Substitutions in a nanobody against a Marinilabiliales ferredoxin-type protein

Target, the 4Fe-4S ferredoxin-type domain-containing protein from Marinilabiliales: MKKQKELKLNPFQLNVLLNEEEKQDFQFLLENGVYCNNCKAVCPKGVVDYTASLDDLNDIRIEGHCAACGHKVVRIMELGEDRSFFEKVMEFRQSIQN

Starting nanobody, numbered sequentially rather than by an antibody scheme: QVQLQESGGGLVQPGGSLRLSCAASGLIVSRFTMGWFRQAPGKEREFVAMINRADGSTDYADSVKGRFTISRDNGKNTVYLQMDSLKPEDTAVYYCAAGLKKYIRVVSESDFVSWGQGTQVTVSS

Modelled complex:
Amino acid sequence: MKKQKELKLNPFQLNVLLNEEEKQDFQFLLENGVYCNNCKAVCPKGVVDYTASLDDLNDIRIEGHCAACGHKVVRIMELGEDRSFFEKVMEFRQSIQN
Amino acid sequence: QVQLQESGGGLVQPGGSLRLSCAASGLIVSRFTMGWFRQAPGKEREFVAMINRADGSTDYADSVKGRFTISRDNGKNTVYLQMDSLKPEDTAVYYCAAGLKKYIRVVSESDFVSWGQGTQVTVSS
């Protein structure tokens, strides 16, 4: 595994990095795949006020709040081993080096 | 809302066969890595079989290779587990699961985001 610097992504950067299938997967996770420890269930009304970042494995970390109860929630979208995504991420990381 | 509903469990004699079904709603099975896990009394839930979303390739736990076959019917939005040559050690609650990960080297429960409620399979001599 290759370790990288963690980078926060604004909404524009996230939109550029994800292809259409990955955007659909991302939306599915927000609606159906983020567990809330307070509700003891997948977030009943989904996730709100979320941010995304690239972690040190080039996975997408989603941090937000359960729409039903407001508690903080986190979910990893594991794209870091996908070759095509990895190539897009490395171009992105290089483009922000100055 | 995603729902995975297992069916087809029951009581069977050693050497017998069962076919489990997992009907999905709220997701399209051909777009997800679909899997079967099982949990015997007093044991941790373990991987049984999966069919990969990326290429439809299949993988199996060593304990079931050659006896179990995972398949899917995209028209019925359903995943199957054909279980042949059943043994008493196959007795467990069987769970259907769906995940988004395309590239899985070692299968883990954390690779799956949606789970069914389970169906009991009992193999009794």

All structures and outcomes here are computed rather than measured, so real binding may differ.

1. Problem: In the starting design, the first parent, CDR3 residue L100 rests against target D25 and L29. What does L100Y do? Solution: It is predicted to bind much worse, and the complex cannot be placed reliably. A larger, more polar ring may be hard to accommodate with this parent's other residues and orientation.

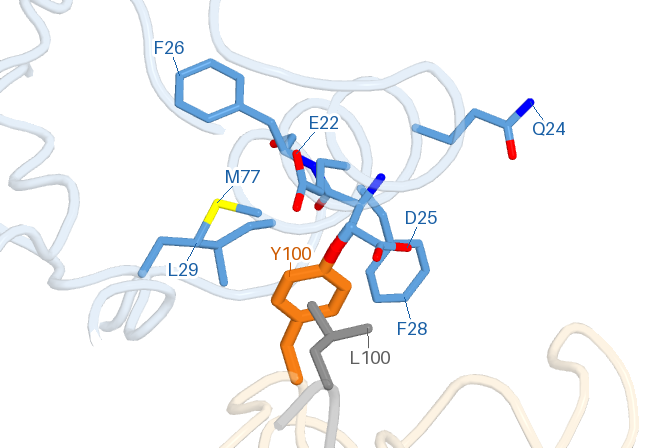
L100Y near target D25, F28 and L29, with the old side chain gray, the new one orange and target residues blue. Each close-up shows one of several predicted models, with close polar atoms joined by dashes; the discussion ignores those that don't recur across predictions.

2. Problem: R53 in CDR2 forms salt bridges with target E21 and D25. What follows from R53Y? Solution: Predicted affinity falls sharply, and no dependable binding mode emerges. Tyrosine is uncharged, so the likely cost is the lost attraction to these acidic helix residues.

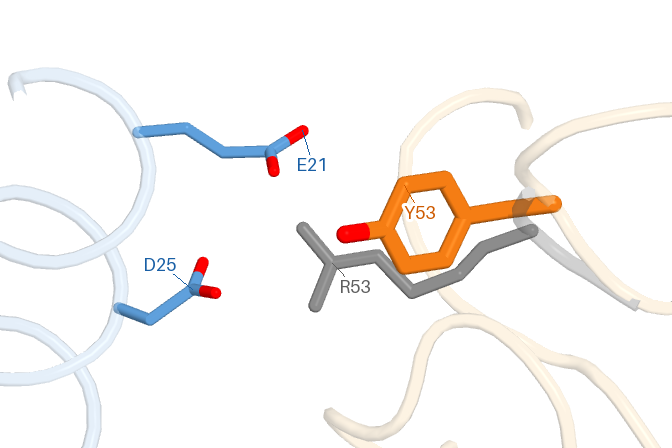
R53Y overlaid on the parent's pose, with target E21 and D25.

3. Problem: L27 in CDR1 lies against target F28, and R53 pairs with target E21 and D25. In CDR3, K102 pairs with target E21 and D82, while V113 grazes target F28, L29, N32 and R75. How does L27M, R53K, K102Q and V113Y together fare? Solution: The set is predicted to destabilize the complex greatly, leaving its geometry uncertain. Glutamine removes a charge, lysine shortens the reach at 53 and tyrosine adds bulk, but their effects cannot be separated.

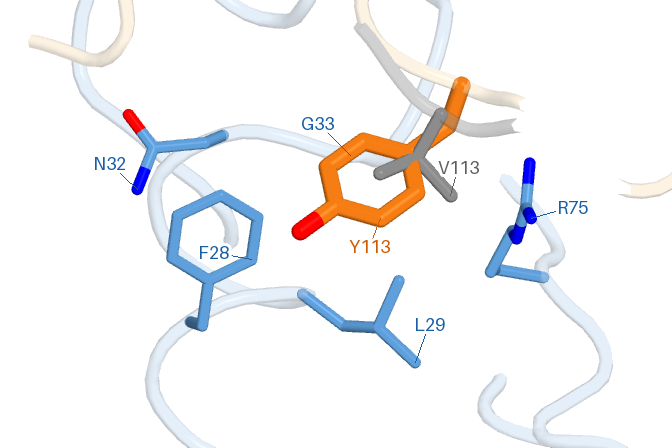
V113Y overlaid on the parent's pose, with target F28, L29, N32 and R75.

4. Problem: Within CDR3, L100 meets target D25 and L29, Y103 brushes target E81 and D82, and V113 and S114 skim target F28. What comes of L100F, Y103F, V113D and S114N? Solution: This design is predicted to bind far worse, with no trustworthy placement. Aspartate beside the target's nonpolar F28 and L29 is a plausible liability, though it is not tested alone.

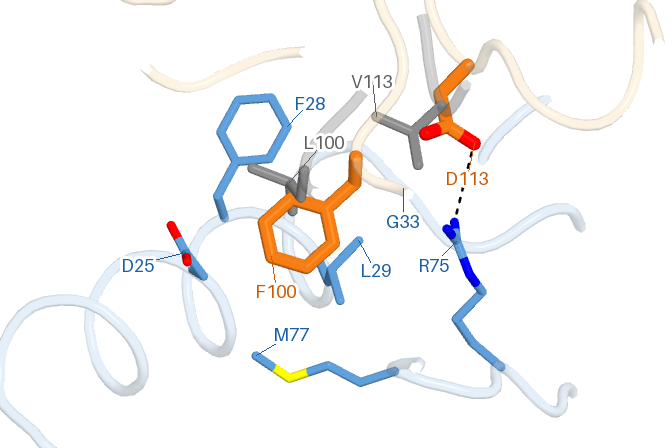
L100F and V113D near target D25, F28, L29 and R75.

5. Problem: L27 sits against the ring of target F28. What happens with L27Y? Solution: The substitution is predicted to weaken binding. Y27 still lies against target F28, so the contacts do not explain the loss; leucine may simply fit better.

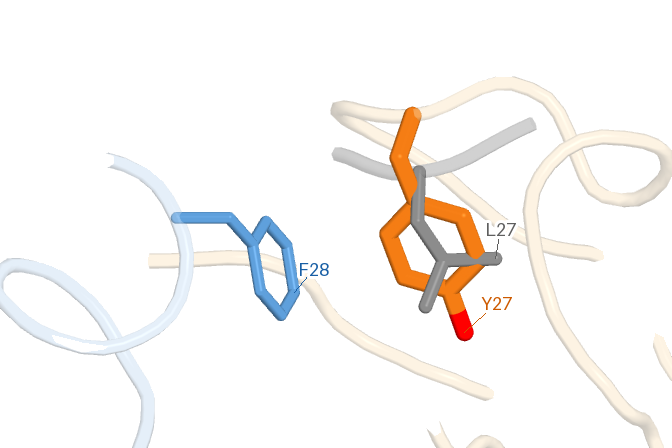
L27Y beside target F28.

6. Problem: A54 in CDR2 has no lasting target contact. K102 pairs with target E21 and D82, Y103 grazes target E81 and D82, and D111 in CDR3 sits near the like charge of target E78. What do A54G, K102R, Y103H and D111S do? Solution: Predicted affinity falls. R102 keeps the salt bridge to target E21 but not to D82, G54 and H103 hold no contact, and S111 only brushes target E78. Losing the D82 pairing may outweigh the relief from repulsion, although no substitution is isolated.

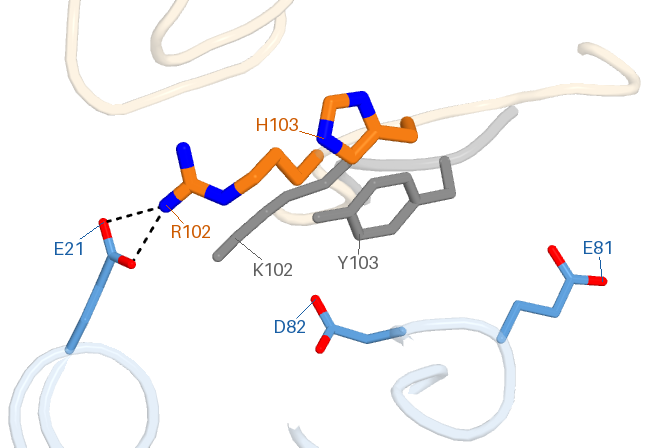
K102R and Y103H with target E21, E81 and D82.

7. Problem: G26 in CDR1 and V113 lightly touch target F28, R53 pairs with target E21 and D25, and L100 meets target D25 and L29. What is the effect of G26F, R53N, L100F and V113H? Solution: The combination is predicted to be strongly deleterious, and its docking is unresolved. As in design 2, position 53 loses its charge, which might suffice; the added rings could also crowd the target helix.

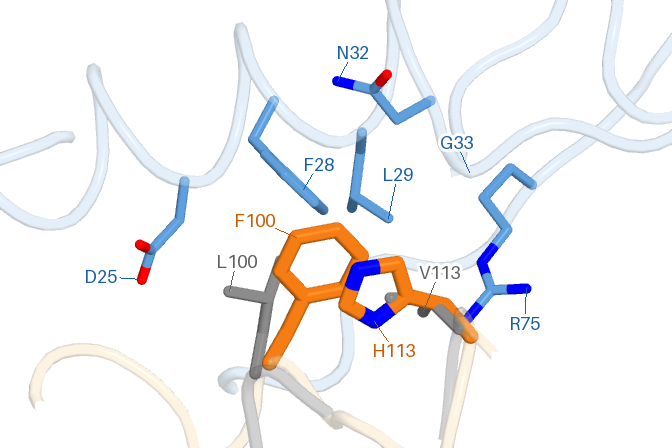
L100F and V113H overlaid on the parent's pose, with target D25, F28 and L29.

8. Problem: F32 in CDR1 contacts target F28. In CDR3, K102 pairs with target E21 and D82, S110 grazes target R75, and D111 is near target E78. How do F32W, K102P, S110M and D111Y fare? Solution: They are predicted to weaken binding severely, and no clear arrangement is found. Proline removes the charge at 102 and restricts the loop backbone, but the larger side chains elsewhere may share the blame.

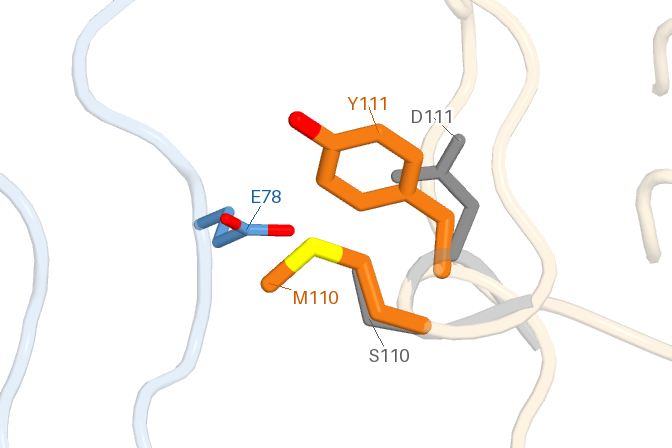
D111Y and S110M overlaid on the parent's pose, with target E78.

9. Problem: Y103 makes only glancing contact with target E81 and D82. What does Y103N change? Solution: It is predicted to be about neutral, and the parent is retained. N103 has no persistent target contact, suggesting that the tyrosine ring contributes little here.

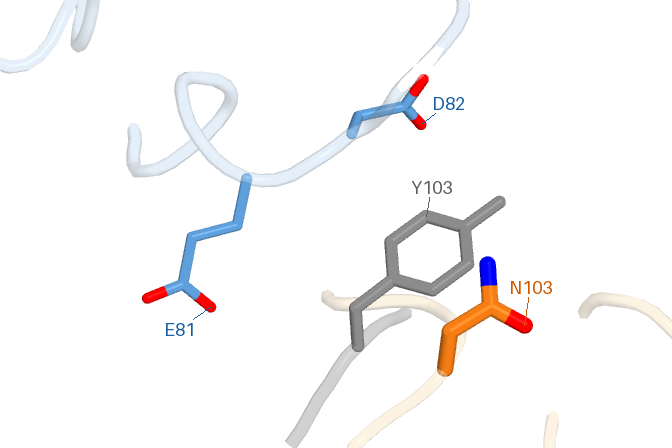
Y103N with target E81 and D82.

10. Problem: V113 just reaches target F28, L29, N32 and R75. What follows from V113G? Solution: Predicted affinity drops steeply, and the nanobody has no reliable position on the target. Light contacts can mislead: valine may cover nonpolar surface or brace the base of CDR3, whereas glycine leaves a gap and adds flexibility.

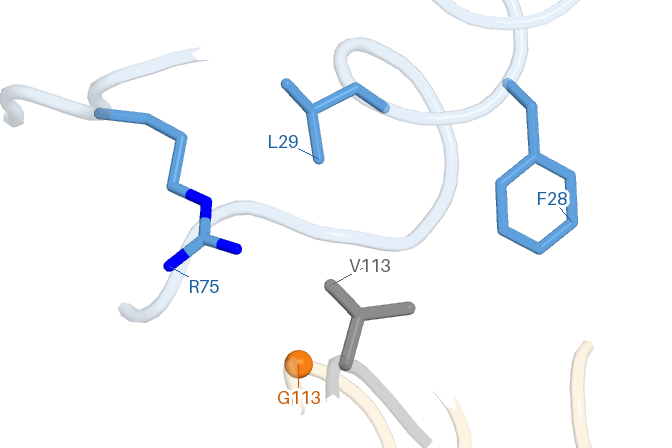
V113G with target F28, L29 and R75.

11. Problem: In CDR3, K101 lies along target E78 and forms a salt bridge with it, K102 pairs with target E21 and D82, Y103 skims target E81 and D82, and I104 has no regular contact. What do K101P, K102R, Y103H and I104L do? Solution: The design is predicted to bind far worse, with its pose in doubt. Design 6 shares K102R and Y103H yet loses less, casting suspicion on K101P, which removes a charge and constrains the backbone. The other substitutions also differ, so this remains an inference.

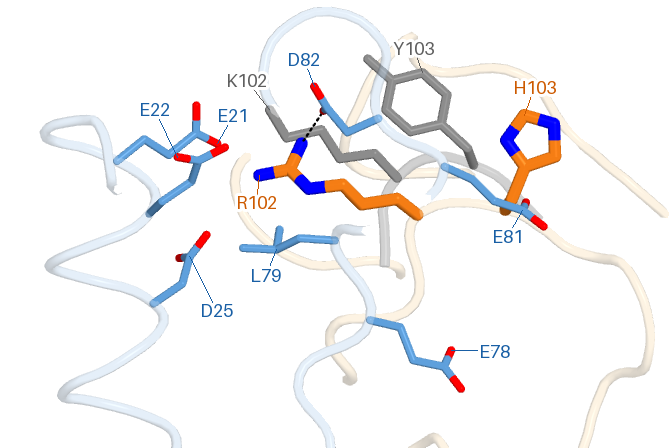
K102R and Y103H with target E21, E78, E81 and D82.

12. Problem: F32 leans on target F28, K101 pairs with target E78, and V113 grazes target F28 and L29. What comes of F32I, K101Y and V113W? Solution: Together they are predicted to destabilize the complex markedly, and no credible pose remains. The lost ring at 32, lost charge at 101 and added bulk at 113 are all possible causes.

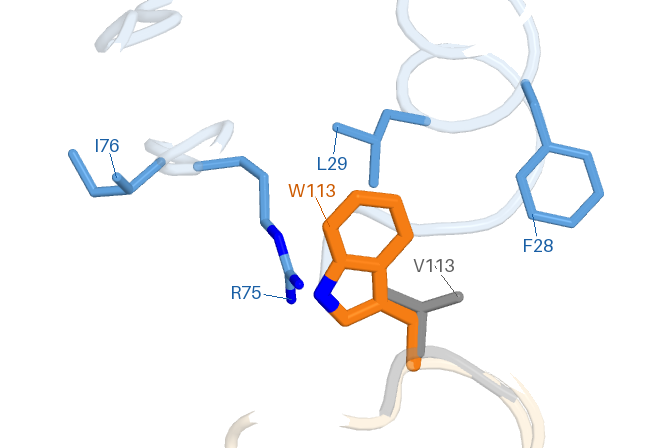
V113W overlaid on the parent's pose, with target F28, L29 and R75.

13. Problem: Y103 brushes target E81 and D82. What happens when Y103F removes its hydroxyl? Solution: Predicted affinity is essentially unchanged, so the parent stays. F103 settles against target D82, but neither that contact nor the hydroxyl appears to matter much.

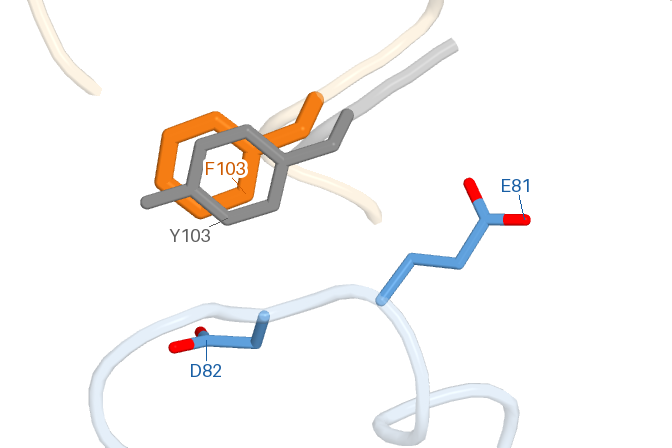
Y103F with target E81 and D82.

14. Problem: Starting again from Y103, lightly touching target E81 and D82, what does Y103G do? Solution: It is predicted to bind worse. G103 only grazes target E81, and binder K101 trades its salt bridge with target E78 for one with E81. Binder R105 gains a salt bridge to target D59 and a backbone hydrogen bond to target E81, while binder V2 and L27 lose their packing with target N32 and F28, respectively. Since asparagine and phenylalanine are tolerated, glycine's flexibility probably lets the loop rearrange unfavorably.

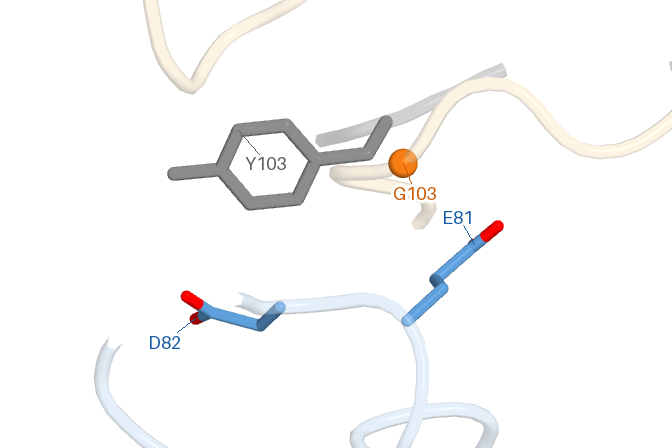
Y103G with target E81 and D82.

15. Problem: F32 contacts target F28, L100 meets target D25 and L29, K102 pairs with target E21 and D82, and Y103 skims target E81 and D82. How do F32L, L100Y, K102M and Y103A fare? Solution: Predicted affinity falls a long way, and the binding mode is uncertain. L100Y alone is already predicted to be costly in this parent, and methionine cannot replace the salt bridges of K102.

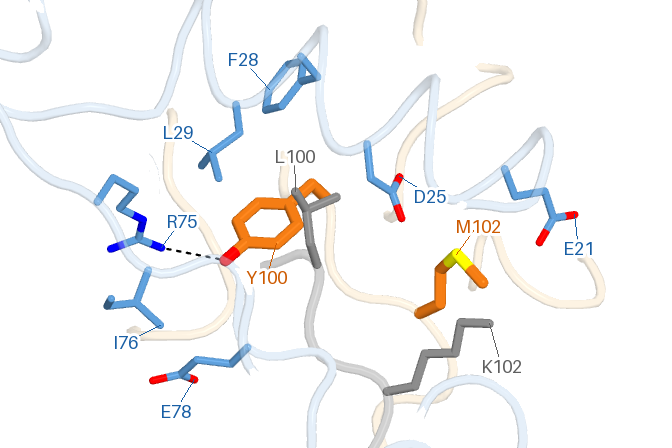
L100Y and K102M with target E21, D25, L29 and E78.

16. Problem: Y103 grazes target E81 and D82, V113 grazes target F28, L29, N32 and R75, and S114 just reaches target F28. What is the effect of Y103R, V113I and S114V? Solution: The set is predicted to strengthen binding and becomes the parent. I113 now nestles against target L29 and V114 against target F28, while R103 has no consistent contact. Slightly larger aliphatic groups probably cover the nonpolar patch better, and arginine may suit the acidic surroundings, but the credit cannot be divided.

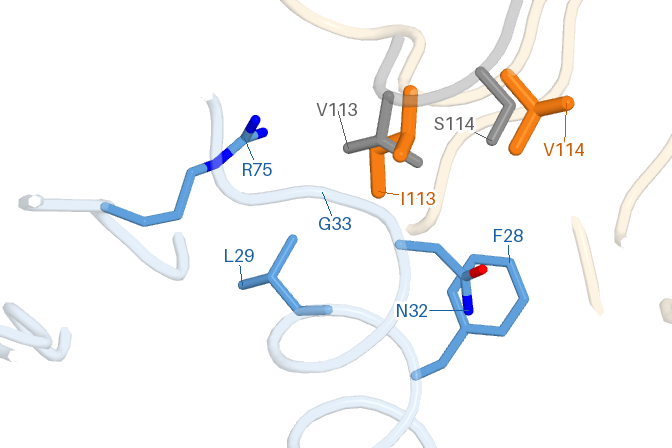
V113I and S114V with target F28, L29, N32 and R75.

17. Problem: In this parent, N52 and G56 in CDR2 make no lasting contact, L100 rests on target D25, and K101 pairs with target E78. What do N52R, G56D, L100Y and K101R do? Solution: The design is predicted to bind better, and all these substitutions pass to the new parent. The pose shifts. Y100 hydrogen-bonds to target D25 and fits against D25, L29, M77 and L79; R101 keeps the salt bridge to target E78; R52 and D56 still hold no contact. Binder R53 exchanges its salt bridges with target E21 and D25 for a hydrogen bond to the backbone of target E78. Binder R31 loses a hydrogen bond to target Q24 but gains packing and a salt bridge with target E21. The contrast with design 1 suggests that tyrosine needs the changed surroundings, though no substitution is isolated.

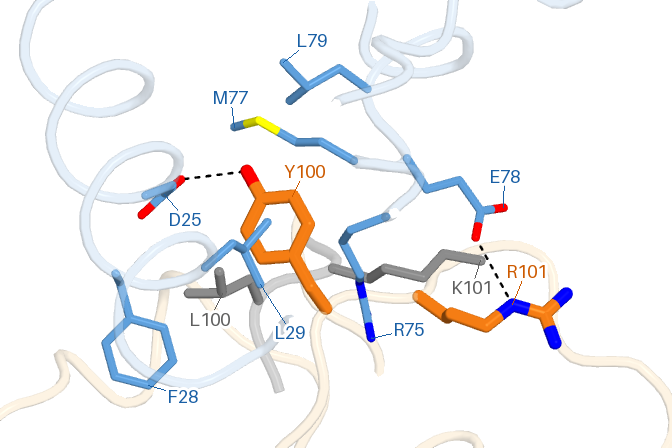
L100Y and K101R with target D25, L29, M77, E78 and L79.

18. Problem: V106 in CDR3 has no sustained contact with the target. What follows from V106K? Solution: It is predicted to be beneficial and is carried into the parent. K106 has no sustained contact either, so direct interactions do not explain the gain. Long-range attraction to the acidic site or a change in loop shape is possible.

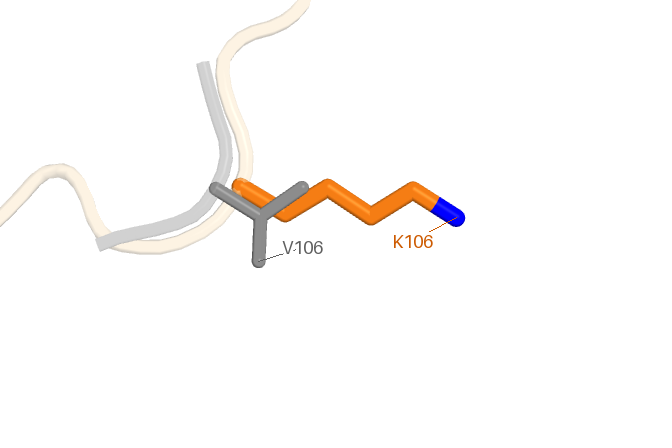
V106K, with no target residue close enough to be drawn.

19. Problem: L27 lies against target F28. R31 in CDR1 now contacts target E21 and forms a salt bridge with target D25, while Y100 hydrogen-bonds to target D25 and meets target L29, M77 and L79. How do L27Y, R31P and Y100R fare? Solution: They are predicted to weaken binding greatly, with no reliable pose, and the parent stands. Proline forfeits a salt bridge, arginine brings charge into a largely nonpolar site, and L27Y is unfavorable alone in design 5. Any of these could contribute.

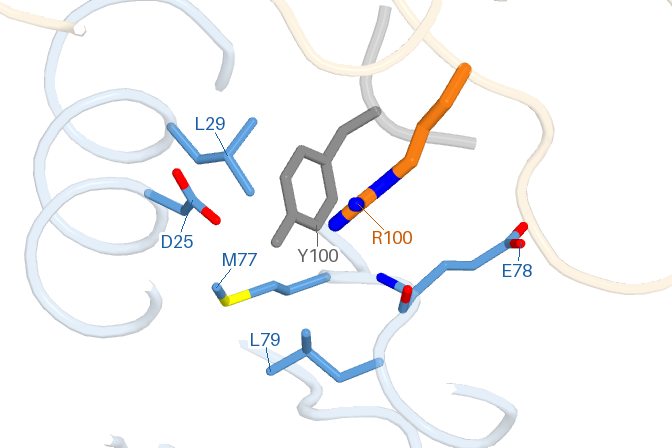
Y100R overlaid on the parent's pose, with target D25, L29, M77 and L79.

The best design overall is design 18, which carries N52R, G56D, L100Y, K101R, Y103R, V106K, V113I and S114V. It is predicted to bind far better than the starting nanobody, with a confidently modelled interface.

Final sequence: QVQLQESGGGLVQPGGSLRLSCAASGLIVSRFTMGWFRQAPGKEREFVAMIRRADDSTDYADSVKGRFTISRDNGKNTVYLQMDSLKPEDTAVYYCAAGYRKRIRKVSESDFIVWGQGTQVTVSS

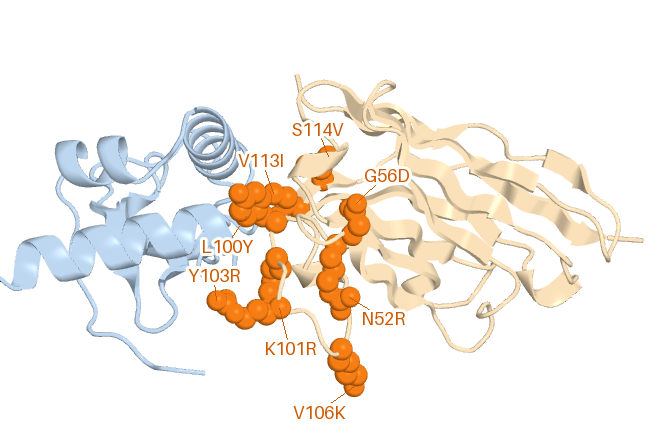
The whole final complex, with the target pale blue, the binder pale orange and side chains that differ from the start as orange spheres.

The predictions favor nonpolar cover for the target's helix. Binder V2, L27, F32, I113 and V114 gather around target F28, with leucine preferred to tyrosine at 27 and medium aliphatic side chains suiting 113 and 114. Binder Y100 spans target L29, M77 and L79 while hydrogen-bonding to target D25, but it is favored only alongside the other accepted substitutions.

They also favor positive side chains facing the target's acidic residues. In the final model, binder R31 pairs with target D25, R101 with target E78, and R53 and K102 with target D82. Binder R103, without steady contacts when introduced, now lies against target L57 and forms salt bridges with target D59, E78 and E81. Hydrogen bonds involving the backbone further tie binder R53, K102 and R103 to the target loop around E78.

The predictions argue against glycine at binder 103 or 113 and tyrosine at 53. With less certainty, because these changes appear only in combinations, they also disfavor aromatic or acidic residues at 113, replacing F32, and proline or other uncharged residues at 31, 101 and 102.